Mutations in a nanobody designed against acyl-CoA-binding protein

Target, acyl-CoA-binding protein: MTTFEEAAQKVKEFTKKPSNDELLSLYGLYKQGTDGDCNISEPWAVQVEAKAKYNAWNALKGTSKEDAKAKYVALYEQLATKYA

Starting nanobody, numbered sequentially along the chain: DVQLVESGGGLVQPGGSLRLSCAASGRTFDIYDMGWFRQAPGKEREFIGAILANNGRAYYALSEKGRFTISRDNSKNTLYLQMNSLRPEDTAVYYCAAGARDLRSSMYYDYWGQGTLVTVSS

The predicted pose of the binder on its target:
Amino acid sequence: MTTFEEAAQKVKEFTKKPSNDELLSLYGLYKQGTDGDCNISEPWAVQVEAKAKYNAWNALKGTSKEDAKAKYVALYEQLATKYA
Amino acid sequence: DVQLVESGGGLVQPGGSLRLSCAASGRTFDIYDMGWFRQAPGKEREFIGAILANNGRAYYALSEKGRFTISRDNSKNTLYLQMNSLRPEDTAVYYCAAGARDLRSSMYYDYWGQGTLVTVSS
Repeated sequence: MTTFEEAAQKVKEFTKKPSNDELLSLYGLYKQGTDGDCNISEPWAVQVEAKAKYNAWNALKGTSKEDAKAKYVALYEQLATKYA
Repeated sequence: DVQLVESGGGLVQPGGSLRLSCAASGRTFDIYDMGWFRQAPGKEREFIGAILANNGRAYYALSEKGRFTISRDNSKNTLYLQMNSLRPEDTAVYYCAAGARDLRSSMYYDYWGQGTLVTVSS
């Protein structure tokens, strides 16, 4: 069984690059799992990358750290079939 | 936190070589995955390669075709980029980055240096 920490490391070792949406999903779950509910101010719309990262994290508000880590691992396992 | 300072940039003739250095300050240098990026005028920031902290493996953009080598000296807290067979299209500001959550995307690196300019021109 892959731990959250192992999954986060293995994502970096993928041989093919995941899509932008897949990377945003991993990012949001990572932040929710490590930091909890989104606690930063919403970036301005012209800050496209910062806004996308914020949206991916903030959409998970209410998800416990434990559940977010479990979802991260599950997403990693799905992505590993395509990109490992 | 880690602070990164690139050095070693300058003017070099086509076909020449250059080694860039990235000096890191911080007690946790050896725990960060690190990468090199470059940005030519009018272009997006481009991934060159990265090196993992946990096993020392380096990953390179395919476009480099073995001309560039990344190395890491933990005793000096320094990351290096050795560039050989330089071409005018390698002209760019070169950036060191650390704290990757994805190696190939600049968006997912936490810490950045100021950059060092490399100009390849006769």

Every structure here was computed, and every statement about binding came from a predicted interface score rather than a measurement.

1. The first candidate carried L103Q in CDR3 and was predicted to bind far less strongly than the starting design, which served as the reference. Binder L103 had rested against target K12, and with glutamine in its place the complex could not be modelled reliably. Lysine has a long hydrocarbon stem beneath its charge, which may suit leucine better than a polar amide. The mutation was dropped.

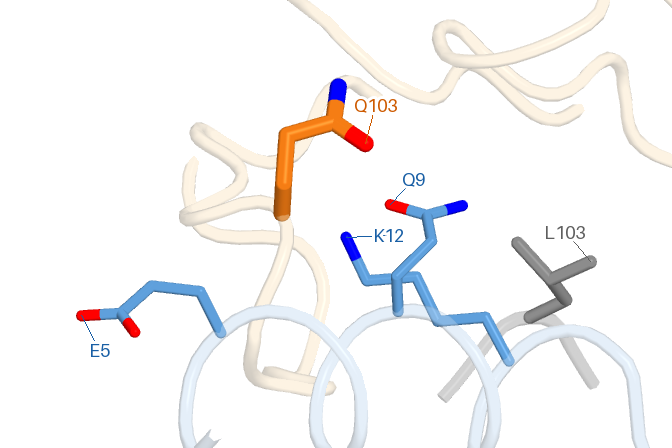
L103Q laid onto the earlier design's pose, with the old side chain gray, the new one orange and target E5, Q9 and K12 blue. In every panel, a dashed line is a polar contact in that particular model; the text counts only contacts that most of the models share.

2. For Y59I in CDR2, the predicted interface score was worse than that of the reference. Binder Y59 had only grazed target E13, and isoleucine made no consistent contact at all. The shorter side chain may have lacked the reach, although so faint a contact offered only a weak explanation. The reference was unchanged.

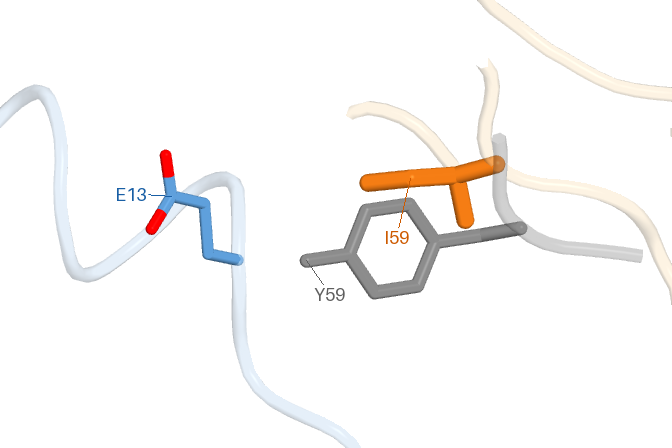
Y59I, shown with target E13.

3. Following L52E and R101M, the nanobody was expected to bind far less tightly than the reference. Binder L52 had lain against target E13, and binder R101 against target Y27 and Y30, close to the like charge of target K53. The candidate had no dependable binding geometry. Glutamate may have been repelled by E13, and methionine lacks the flat cationic group with which arginine can engage aromatic rings. The two effects could not be separated, and neither mutation was kept.

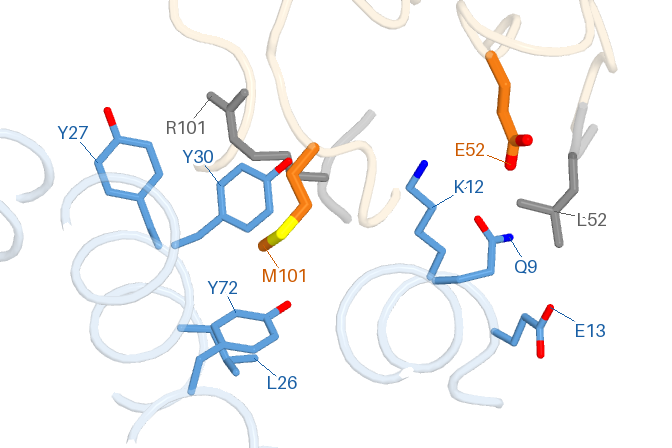
R101M and L52E, with target residues including E13, Y27 and Y30.

4. The variant combining D33E and M107P was predicted to bind much less strongly and was discarded. In the reference, binder D33 in CDR1 formed a salt bridge with target K12, while binder M107 touched target E49 and K53 and hydrogen-bonded to K53 through its backbone. The candidate could not be placed on the target with confidence. Glutamate carries the same charge farther out, and proline shortens the side chain and constrains the backbone, so either could have spoiled the fit.

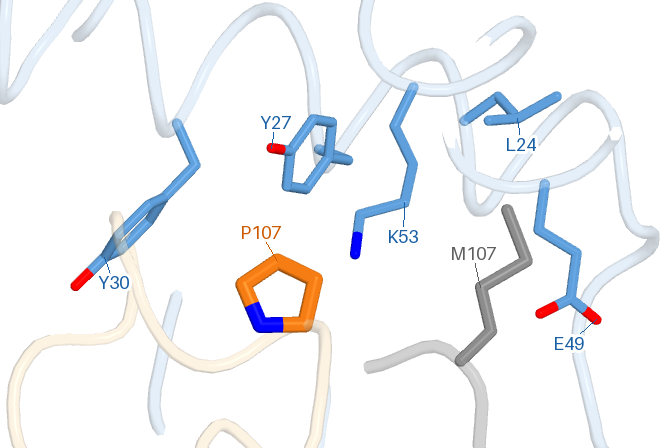
M107P laid onto the earlier design's pose, with target residues including Y27, E49 and K53.

5. The computed interface score for D102Y in CDR3 was far better than that of the reference. Binder D102 had touched only target L23, a helical residue. Tyrosine kept that contact and also reached F14, K17 and P18 in the adjoining target loop. Its broad ring probably covered nonpolar surface that a small, charged aspartate suited poorly. Nearby, binder Y59 settled against target E13, and binder L103 gained a backbone-to-backbone hydrogen bond with target K12. Hydrogen bonds from binder A100 to target K12 and from binder R104 to the target F14 backbone were lost, apparently an affordable price. This candidate became the reference.

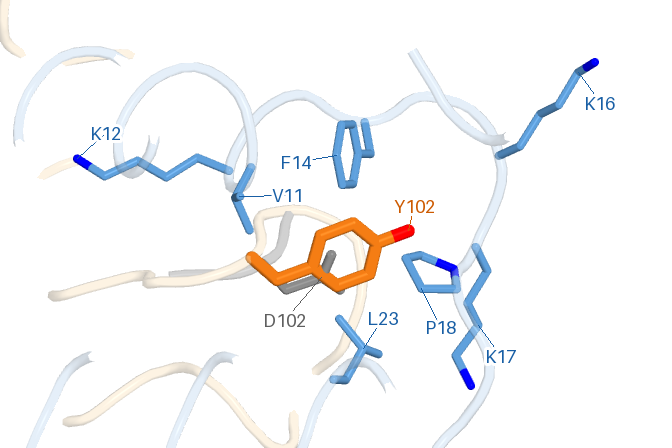
D102Y, with target residues including F14, K17, P18 and L23.

6. With R101S and M107G, the binder was expected to hold the target far less tightly than the new reference. Serine at 101 retained contact with target Y30 but lost Y27. Glycine at 107 preserved the backbone hydrogen bond to target K53 but gave up the packing against E49 and K53. Removing two long side chains probably left too much of the helical surface uncovered, though the share due to each was unknown. Both mutations were dropped.

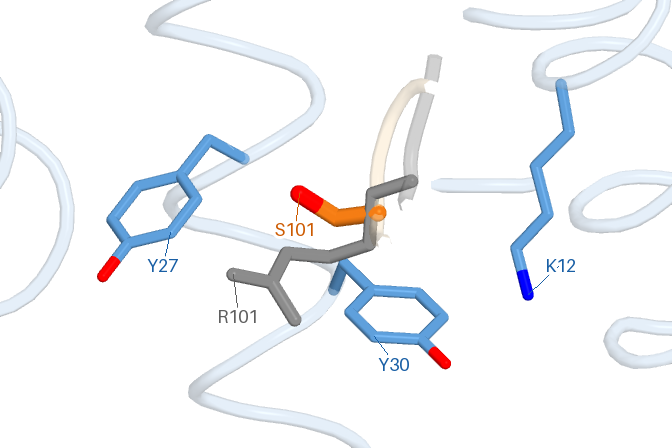
R101S, shown with target K12, Y27 and Y30.

7. The A58T variant was predicted to bind about as strongly as the reference. Neither alanine nor threonine at this CDR2 position made a lasting contact with the target, so the added hydroxyl and methyl groups presumably had little to act on. The reference kept A58.

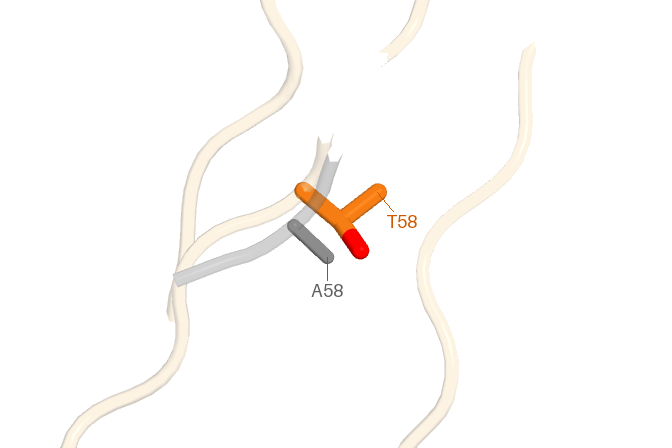
A58T, with no target residue near enough to be drawn.

8. For Y108H in CDR3, the computed interface score was worse than the reference's. Binder Y108 had spanned target L23 and Y27, whereas histidine touched only L23. Its smaller, more polar ring was probably a poorer partner for this hydrophobic stretch of helix, and tyrosine was retained.

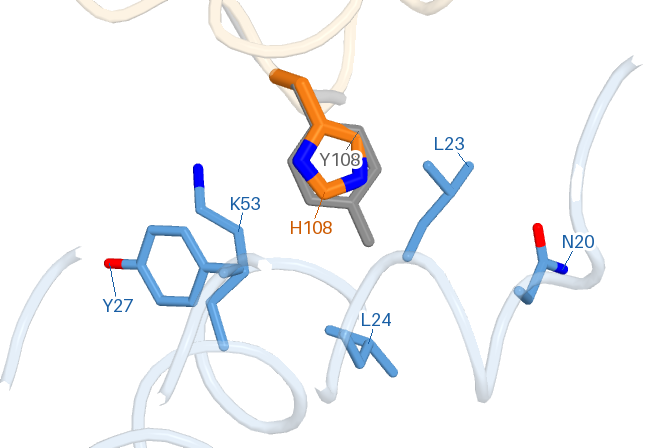
Y108H, with target residues including L23, L24 and Y27.

9. After Y59R and R101D, predicted binding was far weaker, and the pair was rejected. Arginine at 59 kept the contact with target E13 and added a salt bridge to it, although binder L52 lost its own contact there. Binder R101 had lain against target Y27 and Y30, but aspartate only brushed those rings and target V11 and K12. The short, negative side chain was a plausible source of the loss, but it was not tested alone. A new salt bridge was evidently no guarantee of a better candidate.

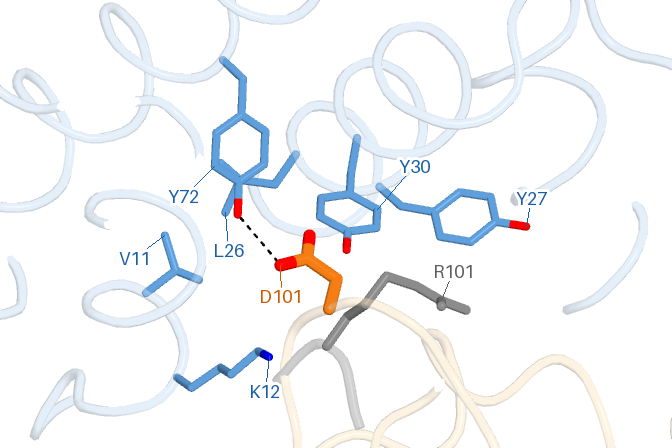
R101D, with target residues including V11, K12, Y27 and Y30.

10. The Y108F variant was modelled as binding about as strongly as the reference. Phenylalanine kept the contacts with target L23 and Y27 and added L24 and K53. Binder Y102 also gained contact with target K12, while binder R101 came close to that lysine's like charge. The result suggested that the ring at 108 mattered and its hydroxyl was dispensable. With no clear gain, the mutation was not carried forward.

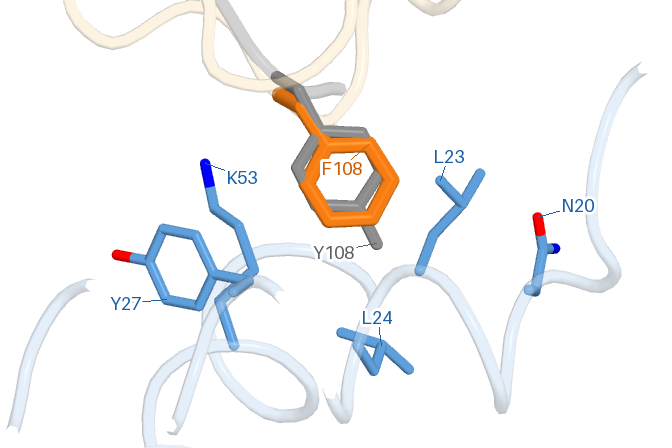
Y108F, shown with target N20, L23, L24, Y27 and K53.

11. The predicted interface score for L52R together with Y108F was roughly equal to that of the reference. Where leucine had simply leaned on target E13, arginine formed a salt bridge with it and a hydrogen bond to target Q9. Binder F108 made the same contacts as in the previous candidate, and binder Y102 gained contact with target K12 and a hydrogen bond to the target F14 backbone. However, binder R52 and R101 both lay near the positive K12, and R101 lost target Y27. The gains and penalties may have cancelled, and the reference stood.

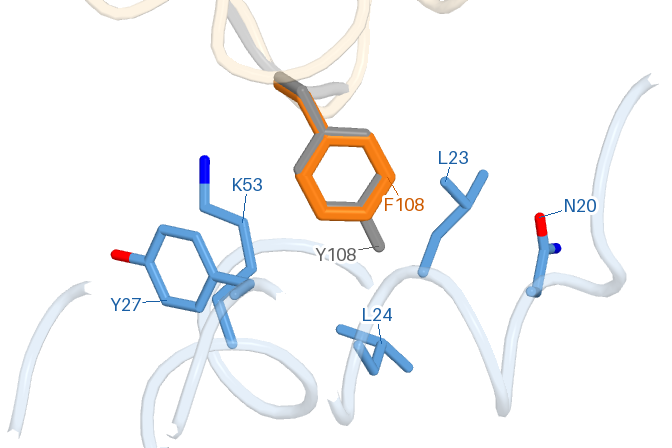
Y108F in the double mutant, with target residues including L23, L24, Y27 and K53.

12. Following Y108I, the nanobody was expected to bind far less tightly. Isoleucine still touched target L23 and Y27, so its own contacts did not explain the result. Its neighbours changed, however: binder R101 lost target Y27, and binder M107 no longer packed against target K53. New hydrogen bonds from R101 to target Y30 and from binder Y102 to the target F14 backbone did not compensate, nor did Y102 touching target K12. A flat ring at 108 may support the surrounding loop in a way that a branched side chain cannot. Y108 stayed.

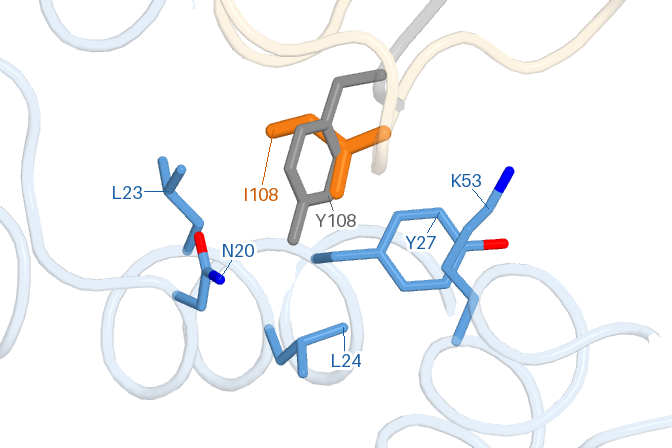
Y108I, with target residues including L23, Y27 and K53.

13. The variant with D33Y and R101I was predicted to bind much less strongly and was set aside. In the reference, binder D33 both touched target K12 and formed a salt bridge with it, and binder R101 lay against target Y27 and Y30. No trustworthy arrangement emerged for the candidate. Tyrosine could not supply the negative charge, and isoleucine lacked arginine's length and charge, so either or both may have been responsible.

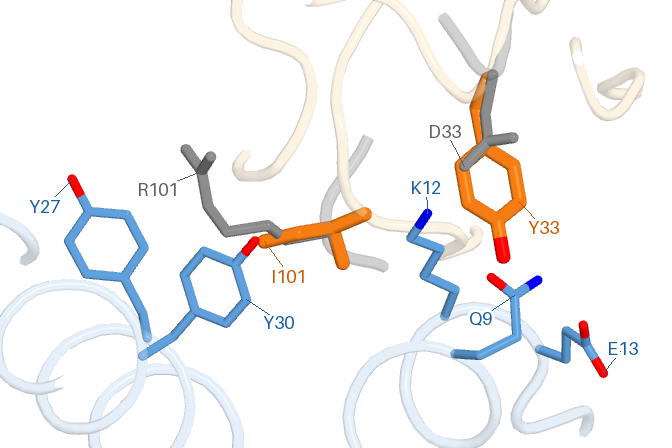
R101I and D33Y laid onto the earlier design's pose, with target residues including K12, Y27 and Y30.

14. For M107P combined with Y108F, the computed interface score was far worse than the reference's. Proline retained the contact with target E49 and the backbone hydrogen bond to target K53, but lost methionine's packing against that lysine. Phenylalanine touched target L23 and Y27, as tyrosine had, and also L24. Because Y108F alone had been neutral, suspicion fell on the proline. Neither mutation was kept.

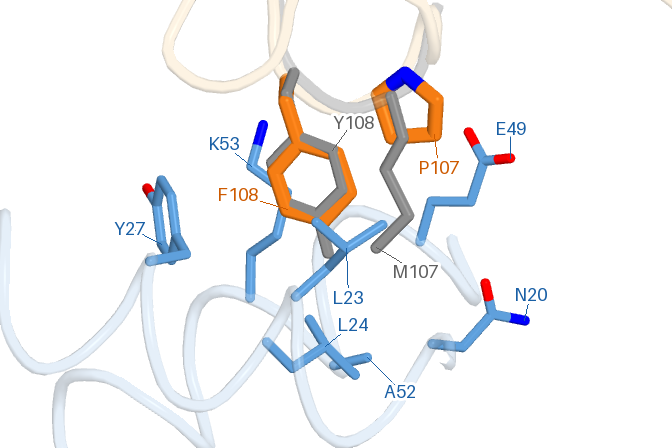
Y108F and M107P, with target residues including L23, Y27, E49 and K53.

15. With M107P alone, the binder was expected to hold the target far less tightly than the reference, so proline was sufficient for a large loss. The contact with target E49 and the backbone hydrogen bond to target K53 again survived, while the packing against K53 disappeared. A long, flexible methionine can probably lie along the lysine stem where proline's compact ring cannot, and backbone stiffening may also have contributed. M107 was retained.

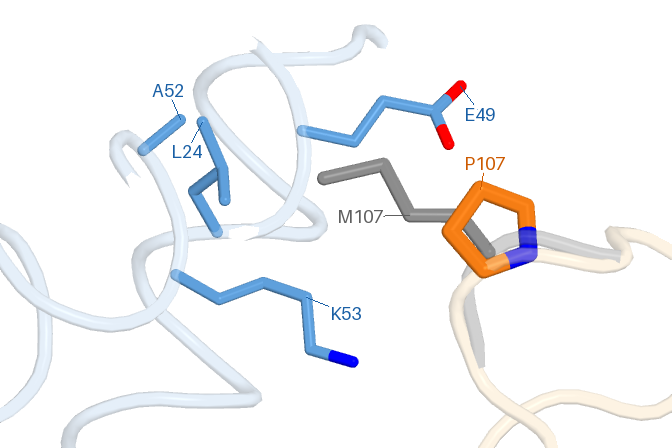
M107P, shown with target L24, E49, A52 and K53.

16. The variant pairing Y59I with G99D was predicted to bind more strongly than the reference. Isoleucine at 59 touched target E13, as tyrosine had, and position 99 in CDR3 made no persistent target contact before or after. The gains appeared elsewhere: binder R57 formed a salt bridge with E13, and binder L103 came to rest against it. Aspartate may have helped indirectly by restricting the loop where glycine had been flexible. Y59I alone had been unfavorable, but that was before D102Y, so neither mutation could be given the credit. Both were carried into the new reference.

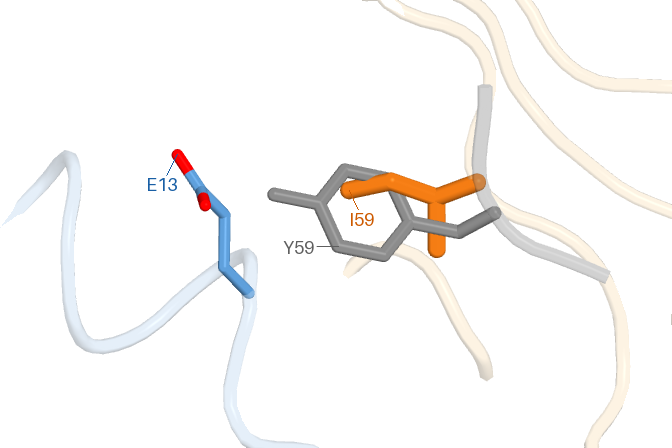
Y59I in the double mutant, shown with target E13.

17. The predicted interface score for L52Q with I59T was worse than that of this reference. Glutamine at 52 kept the contact with target E13 and added hydrogen bonds to target Q9 and E13, while threonine at 59 lost its hold on E13. Further hydrogen bonds linked binder N54 to Q9, and binder Y102 and Y108 to the backbones of target F14 and L24, respectively. Polar groups must give up water to form such bonds, so these may have gained too little to repay the loss of nonpolar packing. Both mutations were dropped.

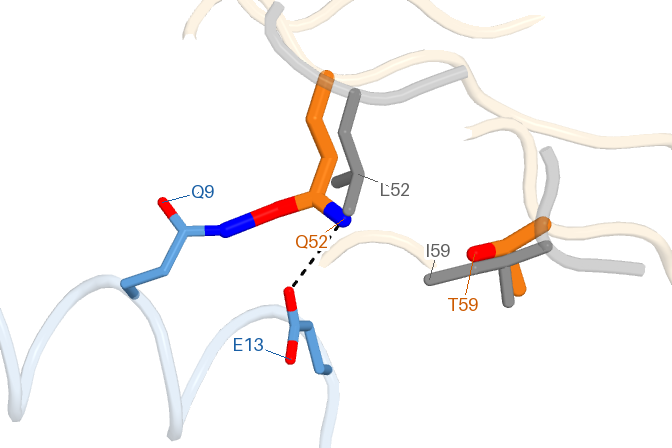
L52Q and I59T, shown with target Q9 and E13.

The best design overall was candidate 16, which carried Y59I, G99D and D102Y. It ranked far above the start in predicted binding, and its interface was modelled with confidence.

Final sequence: DVQLVESGGGLVQPGGSLRLSCAASGRTFDIYDMGWFRQAPGKEREFIGAILANNGRAIYALSEKGRFTISRDNSKNTLYLQMNSLRPEDTAVYYCAADARYLRSSMYYDYWGQGTLVTVSS

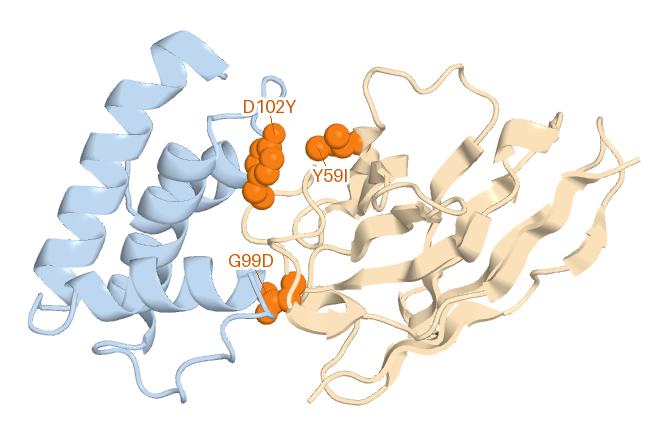
The whole final complex, with the target pale blue, the binder pale orange and the side chains that differ from the start as orange spheres.

For this target, the predictions favored large CDR3 side chains covering nonpolar surface, including the stems of lysines. The clearest gain came from tyrosine in place of aspartate at binder position 102, against target F14, K17, P18 and L23. Single mutations also supported leucine at 103 against target K12, methionine at 107 against target E49 and K53, and tyrosine or phenylalanine at 108 against target L23 and Y27.

The predictions also favored keeping binder D33 paired with target K12 and binder R101 against target Y30, although these positions were only ever changed alongside others. In the best design, binder L52 and I59 lay against target E13 while binder R57 supplied the opposite charge, and I59 was favored only in a design that also had D99 and Y102.

The changes to avoid were glutamine at 103, proline at 107, histidine or isoleucine at 108, and probably any shortening of R101. Extra hydrogen bonds or salt bridges from positions 52 and 59 brought no predicted advantage in candidates that also gave up packing.